# Mutating a minibinder against Dps

The target is Dps, a DNA-binding ferritin-like protein.

Target sequence: MLVDKLKVVLANTFTMYMKTHGYHWNVIGSDFPQYHDFFGDLYAEVHGAVDDIAEQLRQINSFAPGSLQRMKELSELEEDDLVPNAAKMVVNLIAANDKVLLSLVECYEMAEEAKEYGLSNFLQDRITAHKKHGWMLKATAGQKS

Starting binder, the initial lead: SDEEEELESQLNPEDQKIFRELRREFREFMRARGFDGGSEAAREAFRAMMNLAREQFKFRKERREKQRERAAAAAQ

All structures and outcomes here are computed predictions, not measurements.

1. A45F replaced a helix 3 alanine that grazed target W135 and A139. It probably left the binder holding the target less tightly. No reliable pose emerged, and a phenyl ring may have been too bulky for this spot.

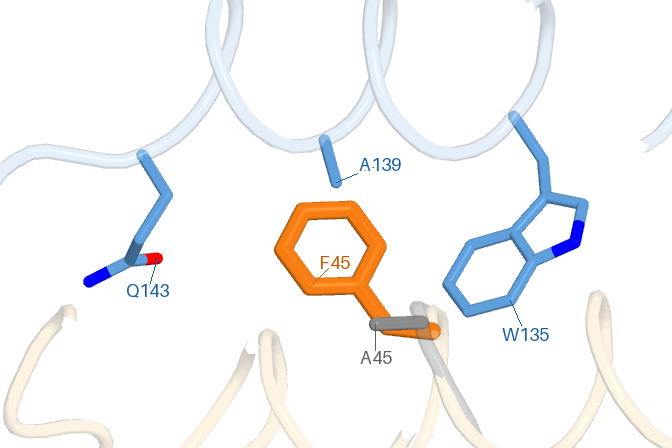
A45F near target W135, A139 and Q143, with the old side chain gray, the new one orange and target residues blue. Throughout, dashed lines are the polar contacts of just the one model drawn; the discussion ignores those that don't recur across predictions.

2. R63K changed a helix 3 arginine that lay against target N121, hydrogen-bonded to its backbone and formed a salt bridge with target D125. With lysine, the binder appeared to bind less tightly in the prediction. Its placement became uncertain. Lysine keeps the charge, so arginine's longer reach and multiple hydrogen-bond donors likely mattered.

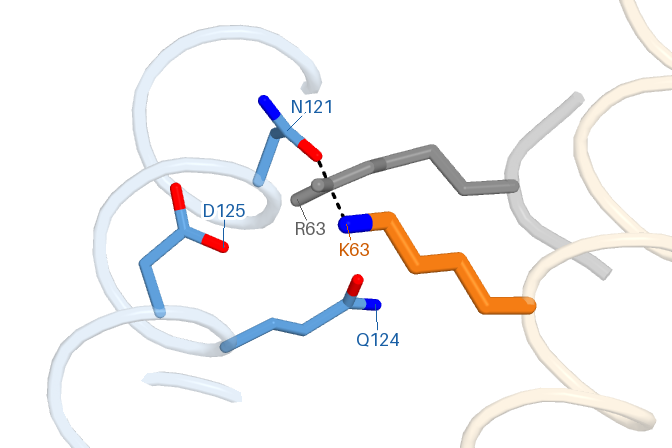
R63K near target N121, Q124 and D125.

3. A45L and R70G altered the alanine near target W135 and A139 and a helix 3 arginine resting on target Y117. Introducing them lowered predicted affinity. The complex could not be modelled with confidence. Crowding at 45 would fit the A45F result, but glycine may also have loosened the helix.

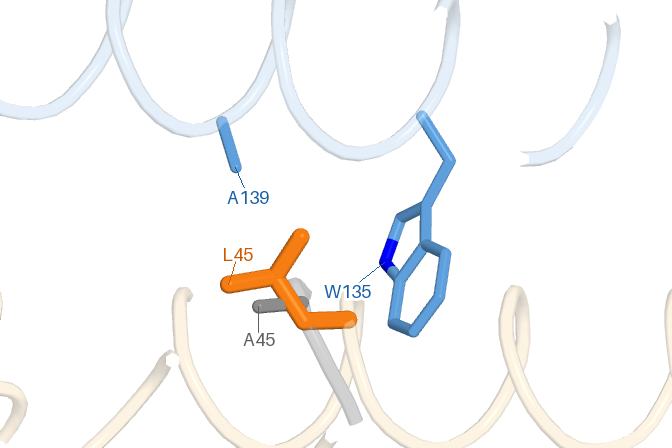
A45L near target W135 and A139.

4. F35V and R70E replaced a loop phenylalanine touching target A139 and Q143 and the arginine on target Y117. Computationally, this mutant bound unfavorably compared with the current lead. It had no dependable pose, and the effects of a smaller loop residue and a reversed charge could not be separated.

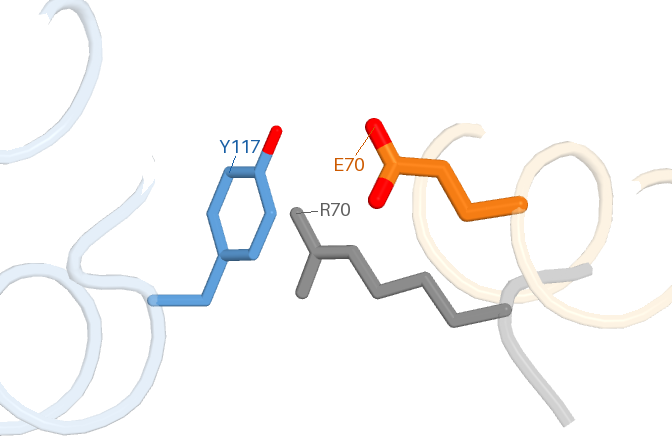
R70E near target Y117.

5. E25L, F29Y and R70G changed a helix 2 glutamate paired with target K132, a helix 2 phenylalanine against target F38, M136 and A139, and the arginine on target Y117. The mutant was dropped, with weaker predicted binding. Its pose was unresolved. Losing a salt bridge, adding a hydroxyl to a nonpolar patch or making helix 3 more flexible could each have contributed.

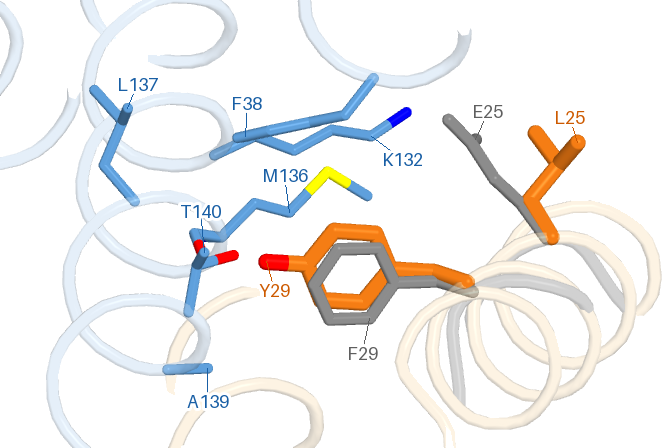
F29Y and E25L, overlaid on the earlier design's pose, near target F38, K132, M136, L137, A139 and T140.

6. A32E replaced a helix 2 alanine whose backbone hydrogen-bonded to target Q34. The computed outcome was flat for binding, and the current lead stayed. The glutamate made no lasting contact, suggesting that the original bond added little.

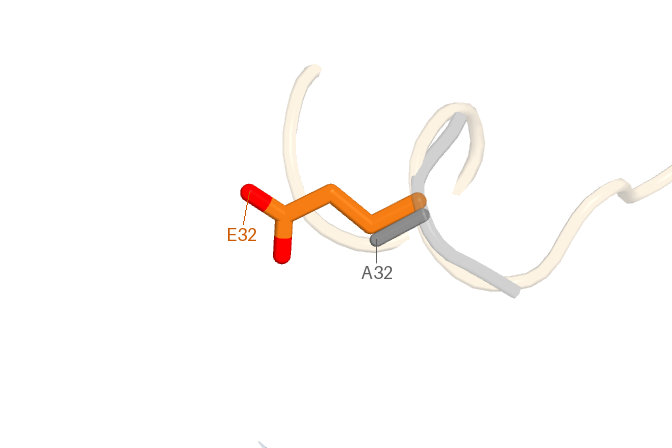
A32E, with no target residue close enough to be drawn.

7. K66R changed a helix 3 lysine that only brushed target Y108 and E112. It probably left the binder holding the target far more tightly, and this mutant became the current lead. R66 formed a salt bridge with target E112 and lay against target Y117, which binder R70 no longer touched. Arginine's flat, charged tip likely suited an acid and an aromatic ring side by side. Among other shifts, binder F59 reached target I127 and binder R63 hydrogen-bonded to target Q124.

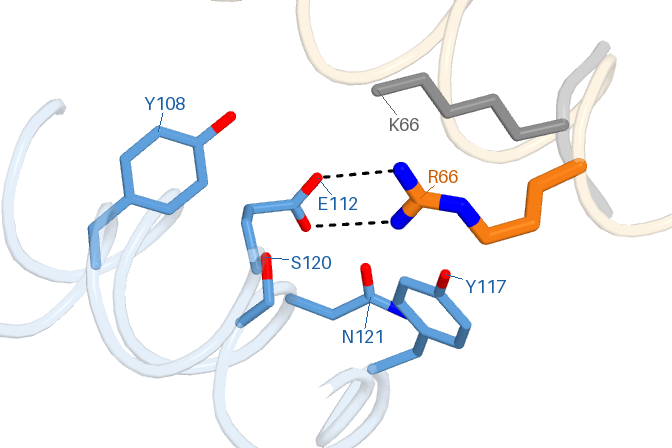
K66R near target Y108, E112, Y117, S120 and N121.

8. N51D, E55T and E62K all fell in helix 3. N51 had no stable contact, E55 lay against target K131 and paired with its charge, and E62 skimmed target Y108 and Q124. With these mutations, the modelled binder appeared to bind far more tightly, and all three were carried forward. D51 took over the salt bridge to target K131, while T55 still touched that lysine. K62 hydrogen-bonded to target Y108 and paired with target E112. Better charge matching is a plausible reason, though no single mutation could be credited.

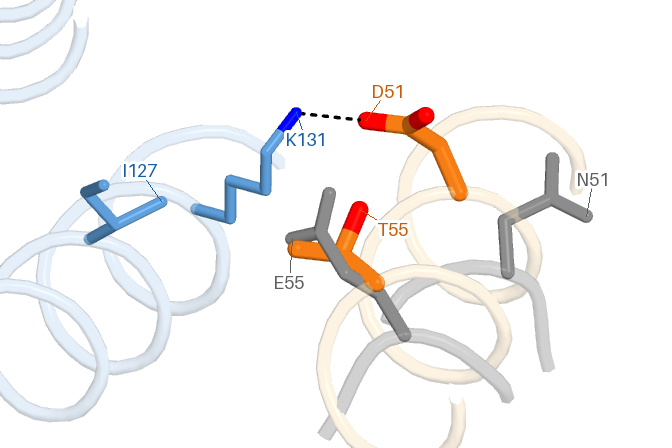
E55T and N51D near target I127 and K131.

9. F26S, L52F and T55E replaced a helix 2 ring resting on target W135, a helix 3 leucine against target T128, K131 and K132, and the threonine on target K131. Introducing them sharply lowered predicted affinity. E55 regained its salt bridge and F52 reached target W135, but S26 scarcely touched that tryptophan, and binder F29 lost it along with target F38. Weaker aromatic packing from helix 2 may have outweighed the gains.

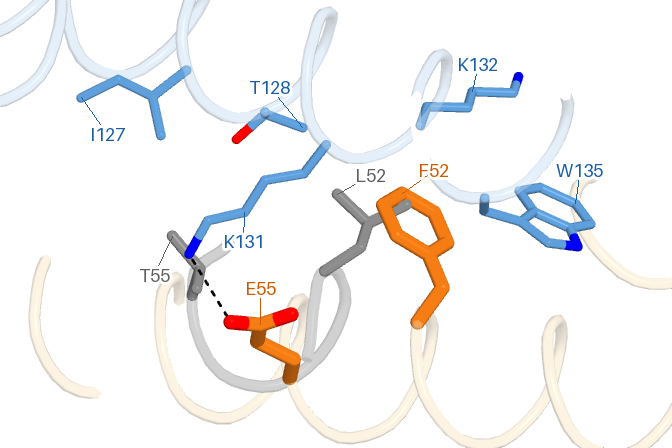
L52F and T55E near target I127, T128, K131, K132 and W135.

10. L22V and R33M changed two helix 2 residues, a leucine grazing target W135 and an arginine against target Q34 and Q143. Computationally, this mutant bound comparably to the current lead, which was retained. V22 made no steady contact, while M33 touched target T140 and Q143 and formed a backbone hydrogen bond with the latter. Both positions seemed tolerant, although opposing effects could have cancelled.

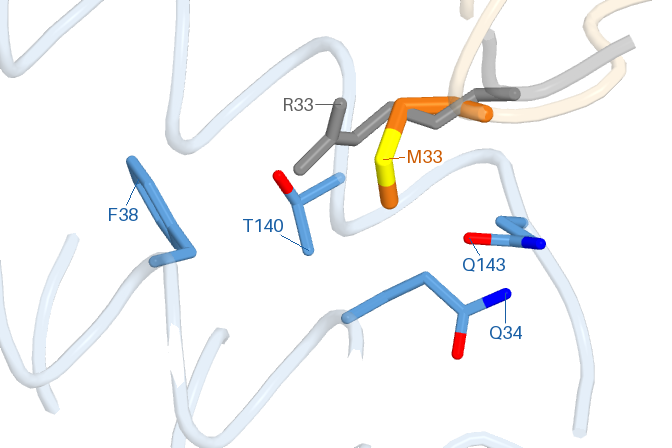
R33M near target Q34, F38, T140 and Q143.

11. F35S and Q56K replaced the loop ring on target A139, G142 and Q143 and a helix 3 glutamine on target T128. The mutant was a keeper, with better predicted binding, and became the current lead. S35 made only glancing contact, and K56 stayed on target T128. Binder A45 now met target K138, and binder F59 met target T128. The binder may have settled differently, but the contacts did not show which mutation helped.

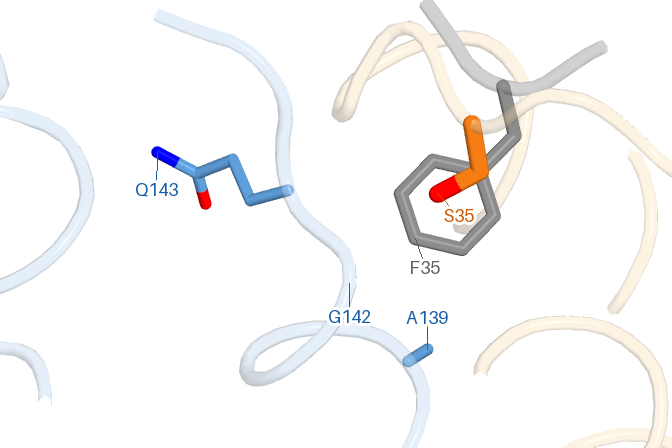
F35S near target A139, G142 and Q143.

12. K62H replaced the lysine bonded to target Y108 and E112. The computed effect on binding was neutral, so K62 stayed. Histidine held no stable contact, implying that the lysine's bonds were dispensable, perhaps because binder R66 already engaged target E112.

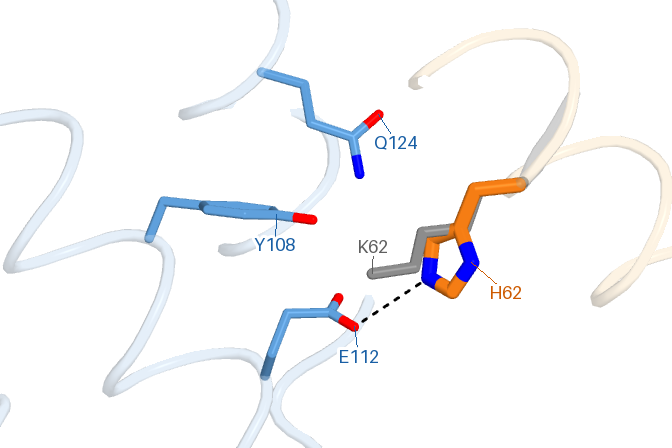
K62H near target Y108, E112 and Q124.

13. F29I and K56Q changed the ring against target F38, W135, M136 and A139 and restored the glutamine beside target T128. They probably left the binder holding the target less tightly. Q56 still touched target T128, but I29 kept only target M136. The branched isoleucine likely could not span the patch, although the reversion may have shared the blame.

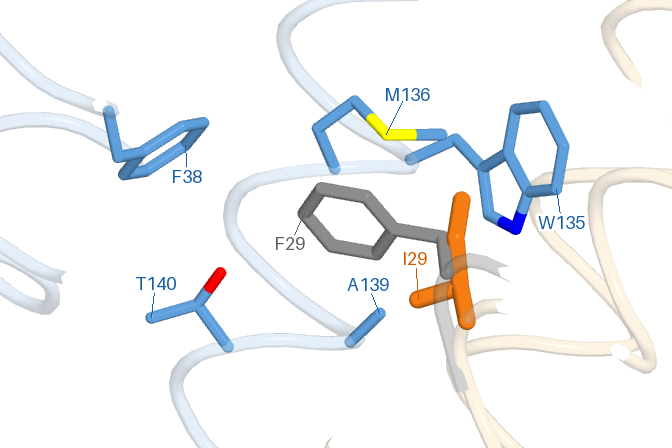
F29I near target F38, W135, M136, A139 and T140.

14. R33H, F59S and R63N replaced the arginine on target Q143, a helix 3 ring against target Y108, Q124, I127 and T128, and the arginine bonded to target N121, Q124 and D125. With these mutations, predicted binding appeared far weaker. No trustworthy pose was found. Shortening both 59 and 63 plausibly removed nonpolar packing and a polar anchor together.

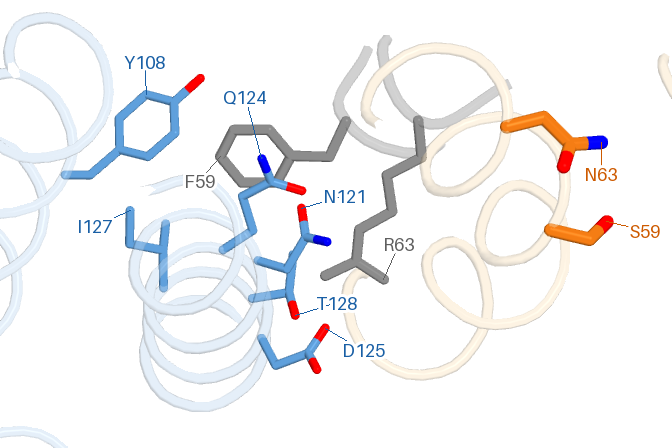
F59S and R63N, overlaid on the earlier design's pose, near target Y108, N121, Q124, D125, I127 and T128.

15. F26Y and F59E altered the ring on target W135 and the ring against target Y108, Q124, I127 and T128. Introducing them greatly lowered predicted affinity. The binder could not be placed reliably. Burying an acid by target I127 and near target D125 would likely be costly, though the hydroxyl at 26 was never tested alone.

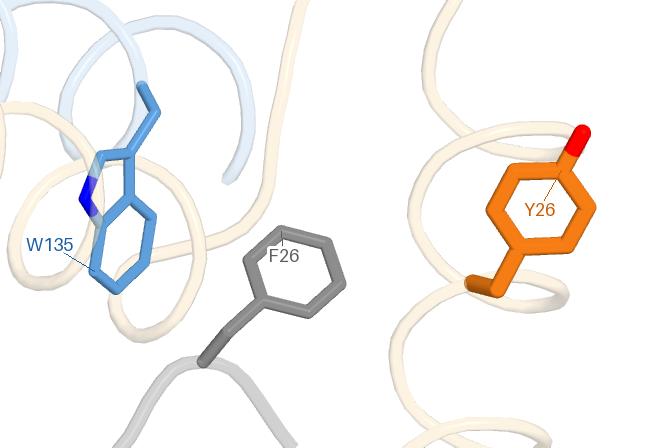
F26Y, overlaid on the earlier design's pose, near target W135.

16. F29I and R63H changed the ring on the patch around target M136 and the arginine paired with target D125. Computationally, this mutant bound very unfavorably compared with the current lead. Its pose was uncertain. The loss exceeded that of the earlier F29I mutant, suggesting that short, mostly neutral histidine was a poor substitute for arginine.

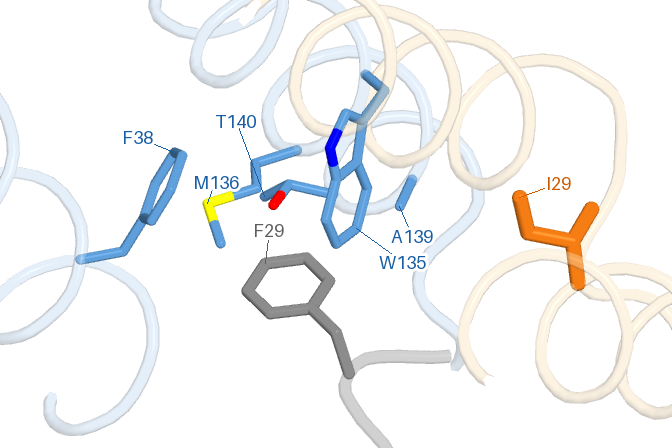
F29I, overlaid on the earlier design's pose, near target F38, W135, M136, A139 and T140.

17. L52G removed the side chain lying on target T128, K131 and K132. The mutant brought neither gain nor loss in predicted binding, and L52 was kept. Glycine only skimmed target K131, and binder K62 lost its bond to target Y108. Packing against these polar residues apparently contributed little.

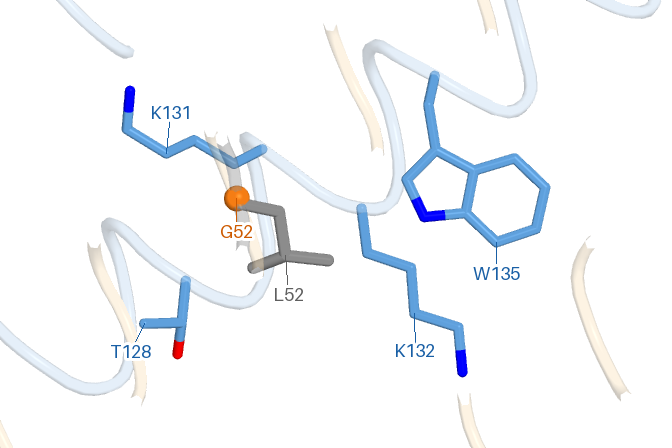
L52G near target T128, K131, K132 and W135.

18. F29M and R63G replaced the ring against target F38, W135, M136 and A139 and the arginine bonded to target N121, Q124 and D125. The computed outcome was strongly negative for binding. No convincing pose remained. Glycine cannot form arginine's side-chain bonds, and flexible methionine may have covered the patch less well than a ring.

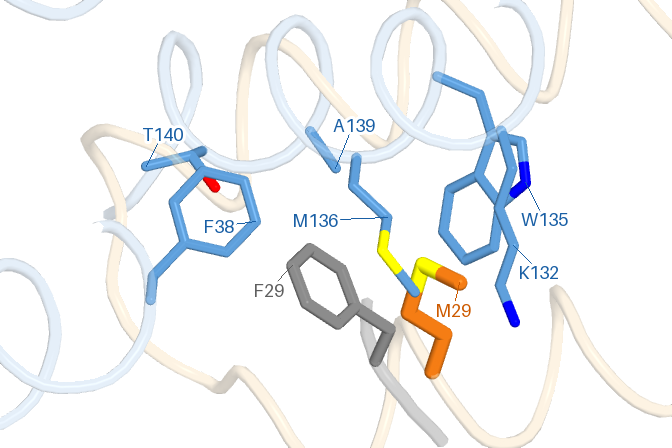
F29M, overlaid on the earlier design's pose, near target F38, K132, W135, M136, A139 and T140.

The best design was mutant 11, carrying F35S, N51D, E55T, Q56K, E62K and K66R. It had a confidently modelled interface and was predicted to bind far better than the starting binder.

Final sequence: SDEEEELESQLNPEDQKIFRELRREFREFMRARGSDGGSEAAREAFRAMMDLARTKFKFRKKRRERQRERAAAAAQ

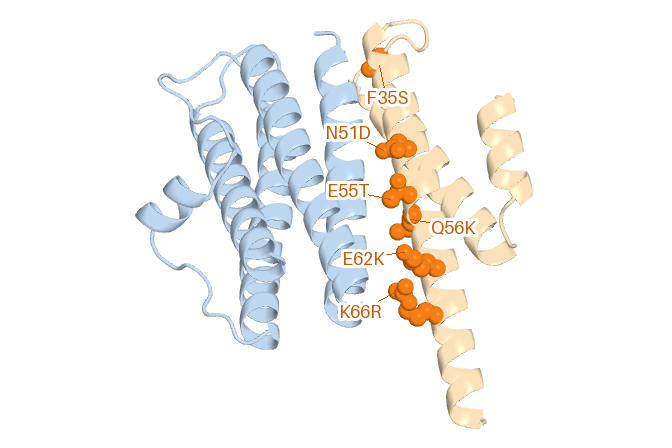
The final complex, with the target pale blue, the binder pale orange and side chains that differ from the start as orange spheres.

For this target, the predictions favor arginine at binder positions 63 and 66, the first bonding to target N121, Q124 and D125 and the second meeting target E112 and Y117. Single mutations support both choices over lysine. They also favor phenylalanine at binder 26 on target W135, at 29 across target F38, W135, M136 and A139, and at 59 by target Y108 and I127, although these rings were only changed alongside other residues. Acids at binder 25 and 51 complement target K132 and K131, but their separate contributions are unknown.

Binder positions 32, 52 and 62 tolerated the substitutions tried, as did 22 and 33 together, and the loop did not need a ring at 35. The predictions argue against bulk at binder 45, against replacing either key arginine, and against trading the three phenylalanines for smaller or more polar side chains.